User: How does a small helical binder grip a surface that mixes aromatic and aliphatic side chains with both acids and bases? My target is Invasion associated locus B (IalB) protein from Rhodobacterales.

Target: MPKPLKFRGSHIIKTTILCLGFMTVAGPSIAEEPEIDYLQSYGEWSLFIDDNDCWLASNPRDQNGETDINTFYYVTFHNNEPRPNNSVFFSVPDSDAGSLILQSPTRSYDFSIYGDTAYPNAENELTILKELLIANTFKLYISTLEYGRRELYLSSKGFKNAYNSISKQCEFFPAGDLTTISGHDPA

Starting binder: MDVNKEIIKEINELMKELRKMDISFDDAYDILEDFLKSKGVDVDKSYVQAHALARRYWQYMIKKRKKK

Predicted structure:
Amino acid sequence: MPKPLKFRGSHIIKTTILCLGFMTVAGPSIAEEPEIDYLQSYGEWSLFIDDNDCWLASNPRDQNGETDINTFYYVTFHNNEPRPNNSVFFSVPDSDAGSLILQSPTRSYDFSIYGDTAYPNAENELTILKELLIANTFKLYISTLEYGRRELYLSSKGFKNAYNSISKQCEFFPAGDLTTISGHDPA
Amino acid sequence: MDVNKEIIKEINELMKELRKMDISFDDAYDILEDFLKSKGVDVDKSYVQAHALARRYWQYMIKKRKKK
Repeated sequence: MPKPLKFRGSHIIKTTILCLGFMTVAGPSIAEEPEIDYLQSYGEWSLFIDDNDCWLASNPRDQNGETDINTFYYVTFHNNEPRPNNSVFFSVPDSDAGSLILQSPTRSYDFSIYGDTAYPNAENELTILKELLIANTFKLYISTLEYGRRELYLSSKGFKNAYNSISKQCEFFPAGDLTTISGHDPA
Repeated sequence: MDVNKEIIKEINELMKELRKMDISFDDAYDILEDFLKSKGVDVDKSYVQAHALARRYWQYMIKKRKKK
């Protein structure tokens, strides 16, 4: 018997889980399990809204134009926070010392790496957001011991549409128009 | 490719089942990716969408374990 098919193959198990995923017991829920209220894509960007956060996310691409499935760029709007956060996540959980630089057409932004996550200096958060709304492509330079040296390309295609949508649908979107706020560092 | 409201409901039901199974982040990510592809989500979008959903799953599981 060719047991290589291993009737418990991951494909069959995953399909079974999917089929059963629509069954739910209408009993008392565990207090405030998270639920996604909205999920949509706009060009290279995806929009998410749940009960605590709203976020925009994209994979950068490598030099061959292929999606880099190990790197994820997030712009997150948090409940009761005055501004969004930019962050880069790695699929690998371990951290190492290194550098991460987001390069717009006009300047470079250093990101500090902590574990599998990197984020810019707080004073640059709104400036990066404004550049995502205007510029077409950013370079993302990543150098870590475990991840290696990589040059990736983050596209802003669809970001403006995603941003406009989240500004209307996200309960946590900050008051006022973030794109008109002045006082960020022009130097 | 937009994810319609019916698929969002299915995603939430799947996430609820994943939380009961107490599986790893990587397994949740793989299951979510396969689910999104099976619903016609573009392959290039399925990675980041599955990753975002898996992160929300994992954040809940970490918080749940801290209540010990």

Reply: It has to cover nonpolar groups without crowding them and find suitable partners for the charges it approaches. All structures and binding changes here are computed predictions, not measurements.

User: What does Asp44Glu do in the binder's third helix?

Reply: The predicted effect is neutral. The longer acid keeps the salt bridge to target Arg61 but loses the hydrogen bond to target Thr67, which seems dispensable. The starting binder remains the working design.

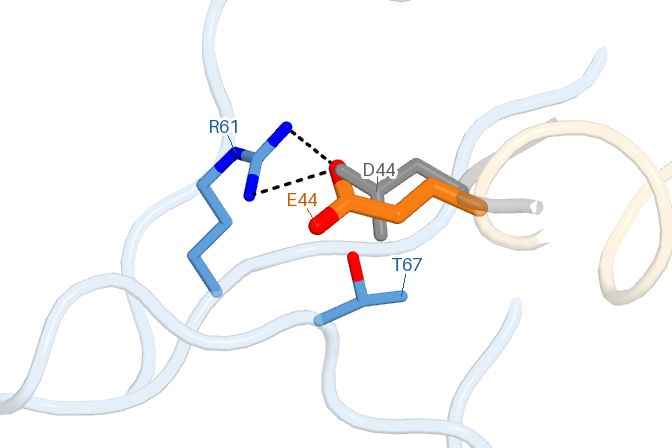
Asp44Glu beside target Arg61 and Thr67, with the old side chain gray, the new one orange and target residues blue. Throughout, dashed lines are the polar contacts of just the one model drawn; the text goes by what most predictions agree on, which may be fewer bonds.

User: And Ile8Phe, in the first helix?

Reply: It is predicted to impair binding severely. Isoleucine rests against target Tyr38, whereas the mutant has no reliable placement on the target. The larger, rigid ring may not fit.

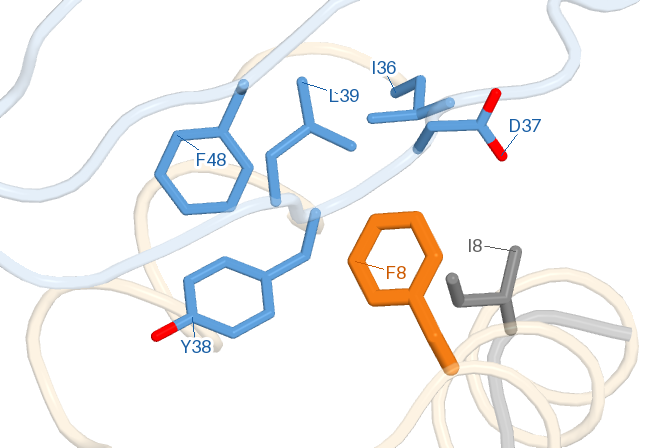
Ile8Phe near target Ile36, Tyr38 and Leu39.

User: What about Arg56Asp, in the third helix?

Reply: The predicted effect is strongly negative. Arginine forms salt bridges with target Asp50 and Asp53. Aspartate still touches target Trp55 but brings a like charge near Asp50, probably causing repulsion. The binder shifts, gaining some contacts elsewhere but losing hydrogen bonds along this helix.

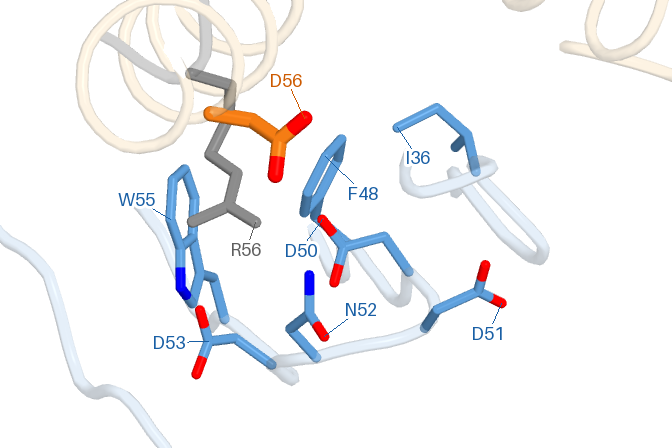
Arg56Asp near target Asp50, Asp53 and Trp55.

User: Suppose Met1Ser, at the amino terminus, comes with Gln49Asp in the third helix?

Reply: Together they are predicted to impair binding. Serine loses methionine's glancing contact with target Ser41. Aspartate keeps glutamine's hydrogen bond to target Ser46 and contact with Leu39, but no longer packs against Ser46 or Phe48. The binder also shifts, and neither mutation can be blamed individually.

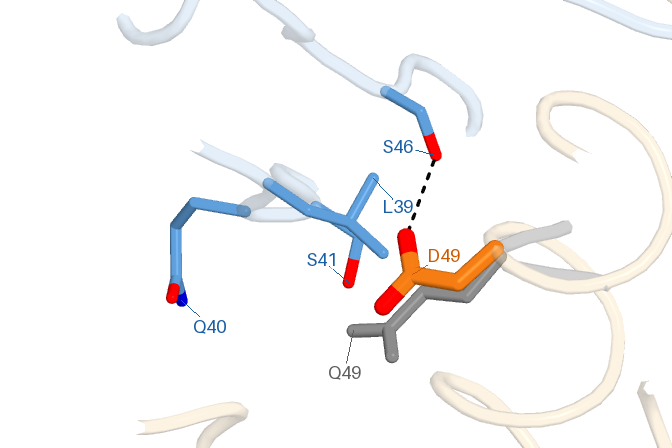
Gln49Asp near target Leu39 and Ser46, with the old binder overlaid on the new pose.

User: How does Asp2Glu fare in the terminal loop?

Reply: It has a large negative predicted effect. Glutamate still touches target Gln40 but loses the hydrogen bond to it. The binder moves, separating its Asp44 from target Arg61 and Thr67, and its Tyr47 from target Ile69. That wider disturbance may matter more than the local loss.

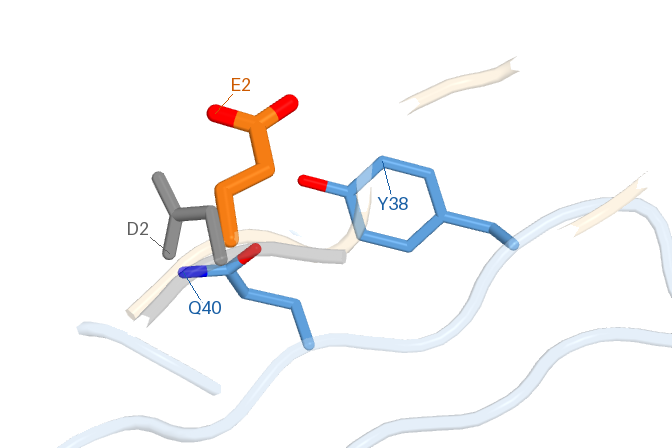
Asp2Glu near target Tyr38 and Gln40, with the old binder overlaid on the new pose.

User: And Leu14Asn, in the first helix?

Reply: Binding is predicted to be greatly impaired. Leucine lies against target Leu18, while the asparagine mutant has no dependable pose. A polar amide may spoil that nonpolar contact or destabilize the helix.

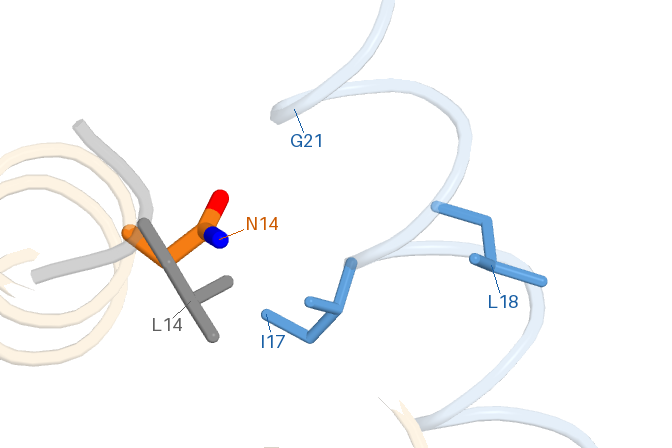
Leu14Asn near target Ile17, Leu18 and Gly21.

User: What happens with Arg55Val, in the third helix?

Reply: The predicted effect is sharply negative. Arginine lies against target Tyr74 and Phe89; with valine, the binder's position becomes uncertain. Valine is short and branches near the backbone, which may suit this helical site poorly.

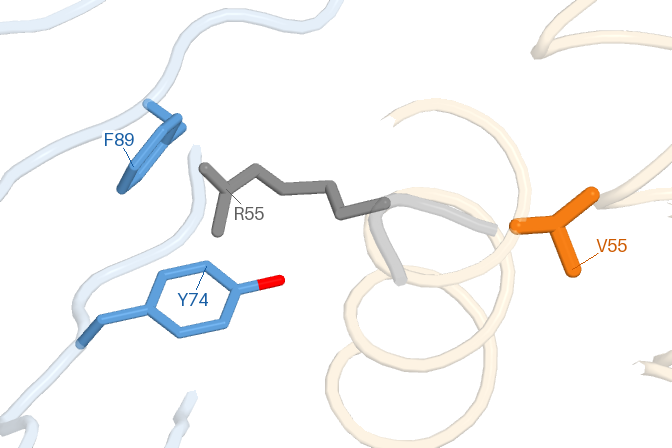
Arg55Val, laid onto the earlier pose, near target Tyr74 and Phe89.

User: What about Arg56Lys?

Reply: This is predicted to improve binding. Lysine preserves the salt bridges to target Asp50 and Asp53 and the contact with Trp55. As the pose adjusts, it also packs against target Phe48 and Asp50, so the slimmer cation may fit more snugly. This mutant becomes the working design.

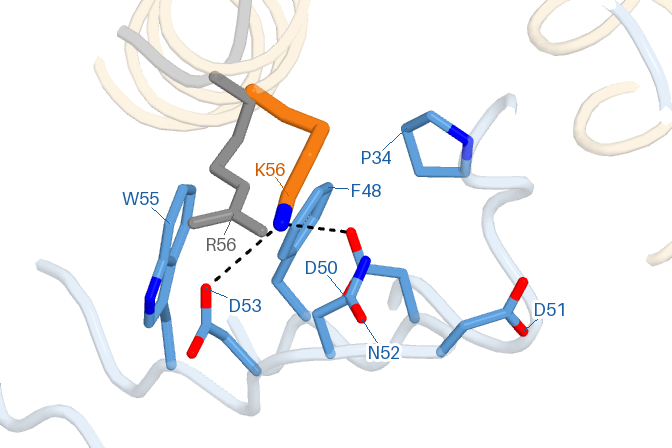
Arg56Lys among target Phe48, Asp50, Asp53 and Trp55.

User: And Ala52Gly, a turn earlier in that helix?

Reply: The predicted effect is positive. Glycine gives up alanine's packing against target Phe48, Trp55 and Tyr74 but keeps the backbone hydrogen bond to Tyr74. The binder shifts, its Asp2 leaving target Gln40 and its Gln49 no longer packing against target Ser46. These losses don't explain the gain, though removing the methyl may let the helix settle closer. The working design now carries Gly52 and Lys56.

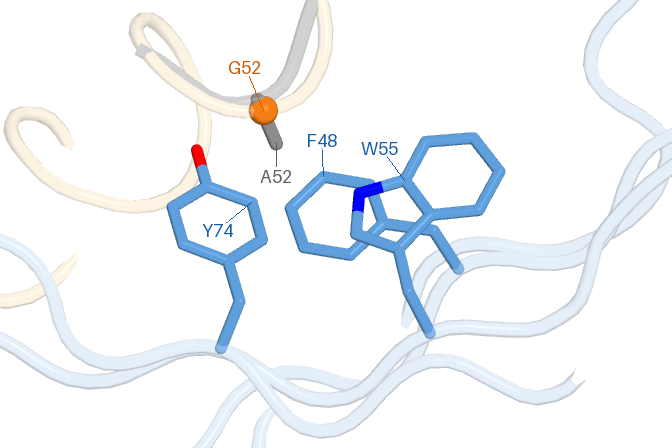
Ala52Gly beside target Phe48, Trp55 and Tyr74, with the old binder overlaid on the new pose.

User: What does Gln59Glu do, farther along the helix?

Reply: Predicted binding is essentially unchanged. Glutamine has no persistent target contact. Glutamate comes near the like charge of target Asp53 and the pose shifts, apparently at little cost. The working design keeps glutamine.

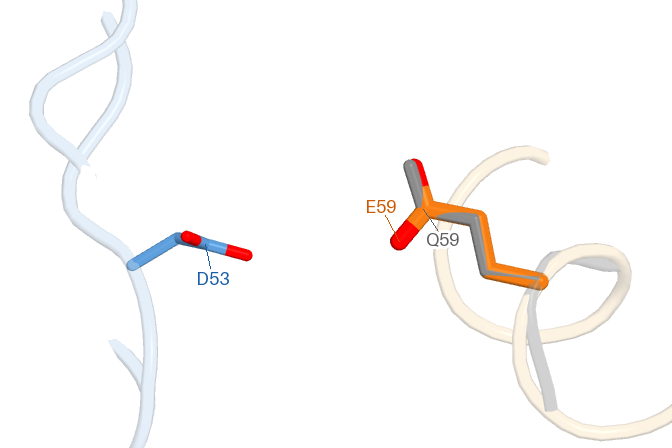
Gln59Glu near target Asp53, with the old binder overlaid on the new pose.

User: How about Arg19Tyr, in the first helix?

Reply: It is predicted to impair binding heavily. Arginine packs against target Glu33 and Pro34, forming a salt bridge with the former and a hydrogen bond to the latter's backbone. Tyrosine makes no lasting contact, and binder Asn12 loses target Glu35 as the pose shifts. A neutral ring seems ill suited to this acidic loop.

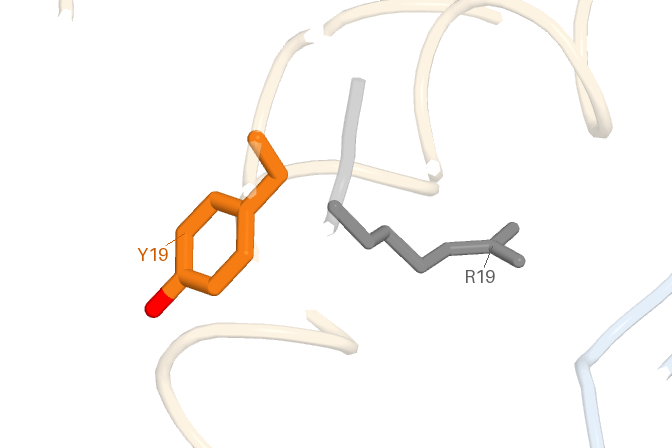
Arg19Tyr, with the old binder overlaid on the new pose and no target residue close enough to draw.

User: What does Asp44Glu do in the current working design?

Reply: Again the predicted effect is neutral. The salt bridge to target Arg61 survives, the hydrogen bond to target Thr67 goes, and a shift returns binder Asp2 to target Gln40. Asp44 stays.

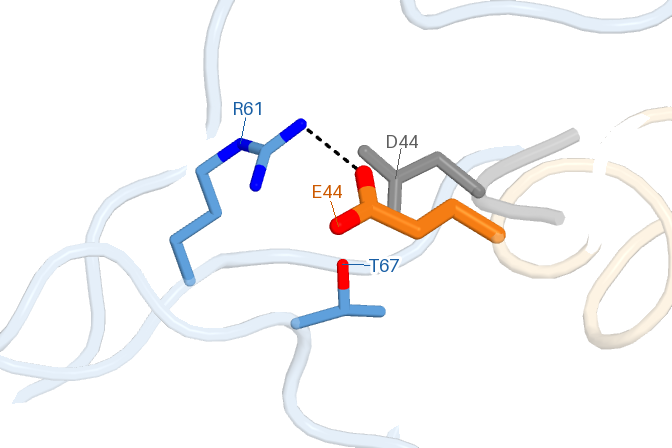
Asp44Glu beside target Arg61 and Thr67.

User: And Lys66Ala, near the end of the third helix?

Reply: It makes little predicted difference. Neither side chain holds a steady target contact, although binder Tyr60 now touches target Glu32. The mutation is not kept.

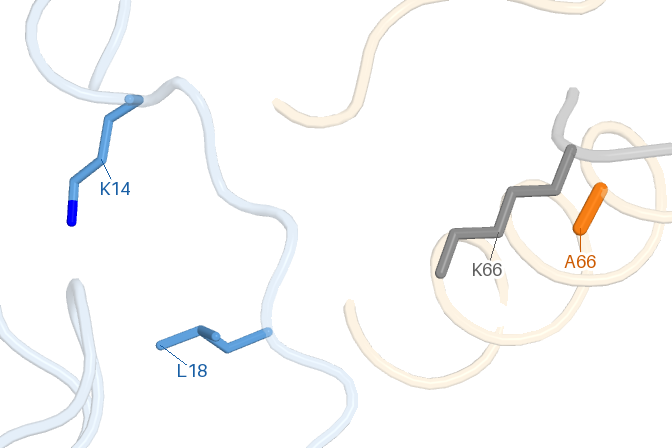
Lys66Ala near target Lys14 and Leu18.

User: Suppose Ile8Leu comes with Arg55Met?

Reply: The pair is predicted to improve binding. Leucine packs against target Ile36 and Tyr38, as isoleucine does in the working design. Methionine only grazes target Tyr74 and loses arginine's contact with Phe89. Elsewhere, binder Asp2 gains packing and a hydrogen bond to the backbone at target Ser41, and binder Asp26 meets target Arg8. Neither mutation can be credited separately, but position 55 evidently can do without a charge. Both join the working design.

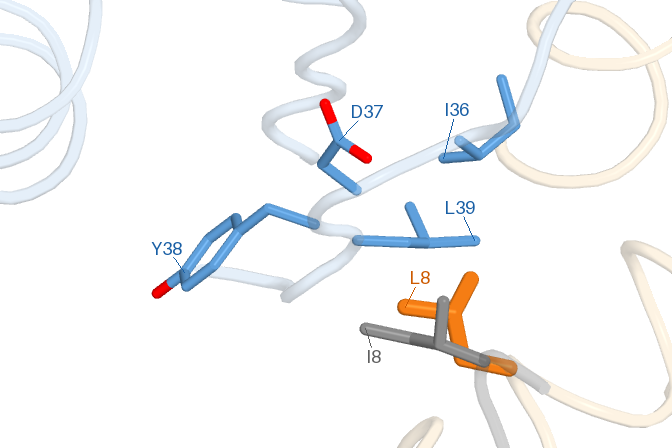
Ile8Leu near target Ile36 and Tyr38.

User: What does Gln59Glu do on this background?

Reply: Its predicted effect is negligible. Glutamine now touches target Phe22; glutamate loses that contact and approaches target Asp53. Neither change seems to count for much, and glutamine stays.

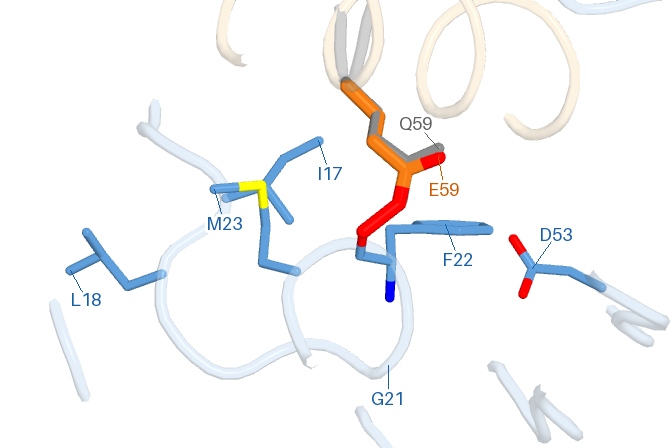
Gln59Glu near target Phe22 and Asp53.

User: And Arg19Lys?

Reply: Predicted binding stays about level. Lysine still touches target Glu33, but loses the salt bridge and the contacts with target Pro34, which binder Tyr60 also leaves. Given the tyrosine result, a flexible cation may matter more than those particular bonds. Arginine is retained.

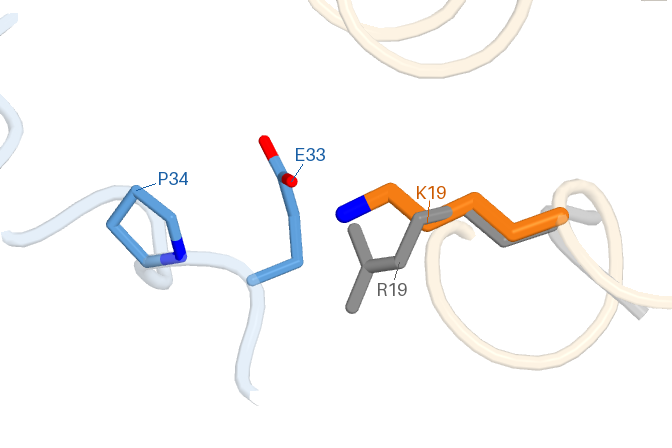
Arg19Lys beside target Glu33 and Pro34.

User: Which design is best overall?

Reply: The one carrying Ile8Leu, Ala52Gly, Arg55Met and Arg56Lys. It is predicted to improve binding greatly over the start, with a confidently modelled interface.

Final binder: MDVNKEILKEINELMKELRKMDISFDDAYDILEDFLKSKGVDVDKSYVQAHGLAMKYWQYMIKKRKKK

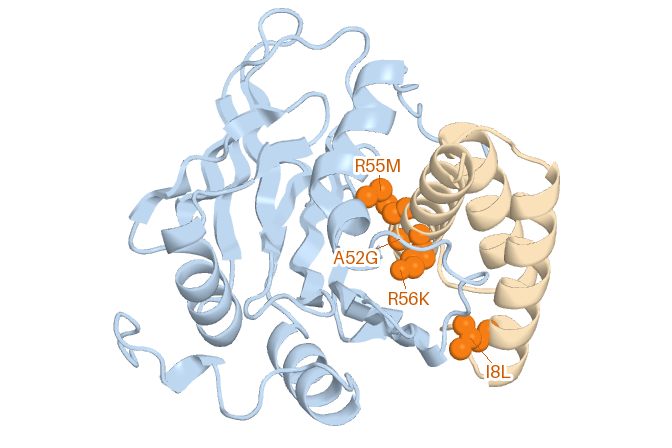
The final complex, with the target pale blue, the binder pale orange and side chains that differ from the start as orange spheres.

User: So what does this target want from a binder?

Reply: The predictions favor a third helix lying across the target's strands. Binder Val48 and His51 cover target Phe72, and His51 hydrogen-bonds to target Tyr74, though neither binder position is varied here. Glycine is preferred at 52, beside target Trp55 and Tyr74. Position 56 wants a cation, preferably lysine, for target Asp50 and Asp53, while either acid at 44 pairs with target Arg61.

In the first helix, they favor an aliphatic residue at 8 against target Ile36 and Tyr38, leucine at 14, and arginine or lysine at 19 near target Glu33. A long, unbranched side chain seems suitable at 55, with methionine seen only alongside Leu8. Positions 59 and 66 tolerate the changes tried.

The predictions argue against an acid at 56, aromatic rings at 8 or 19, asparagine at 14, valine at 55, lengthening Asp2 to glutamate, and combining Ser1 with Asp49.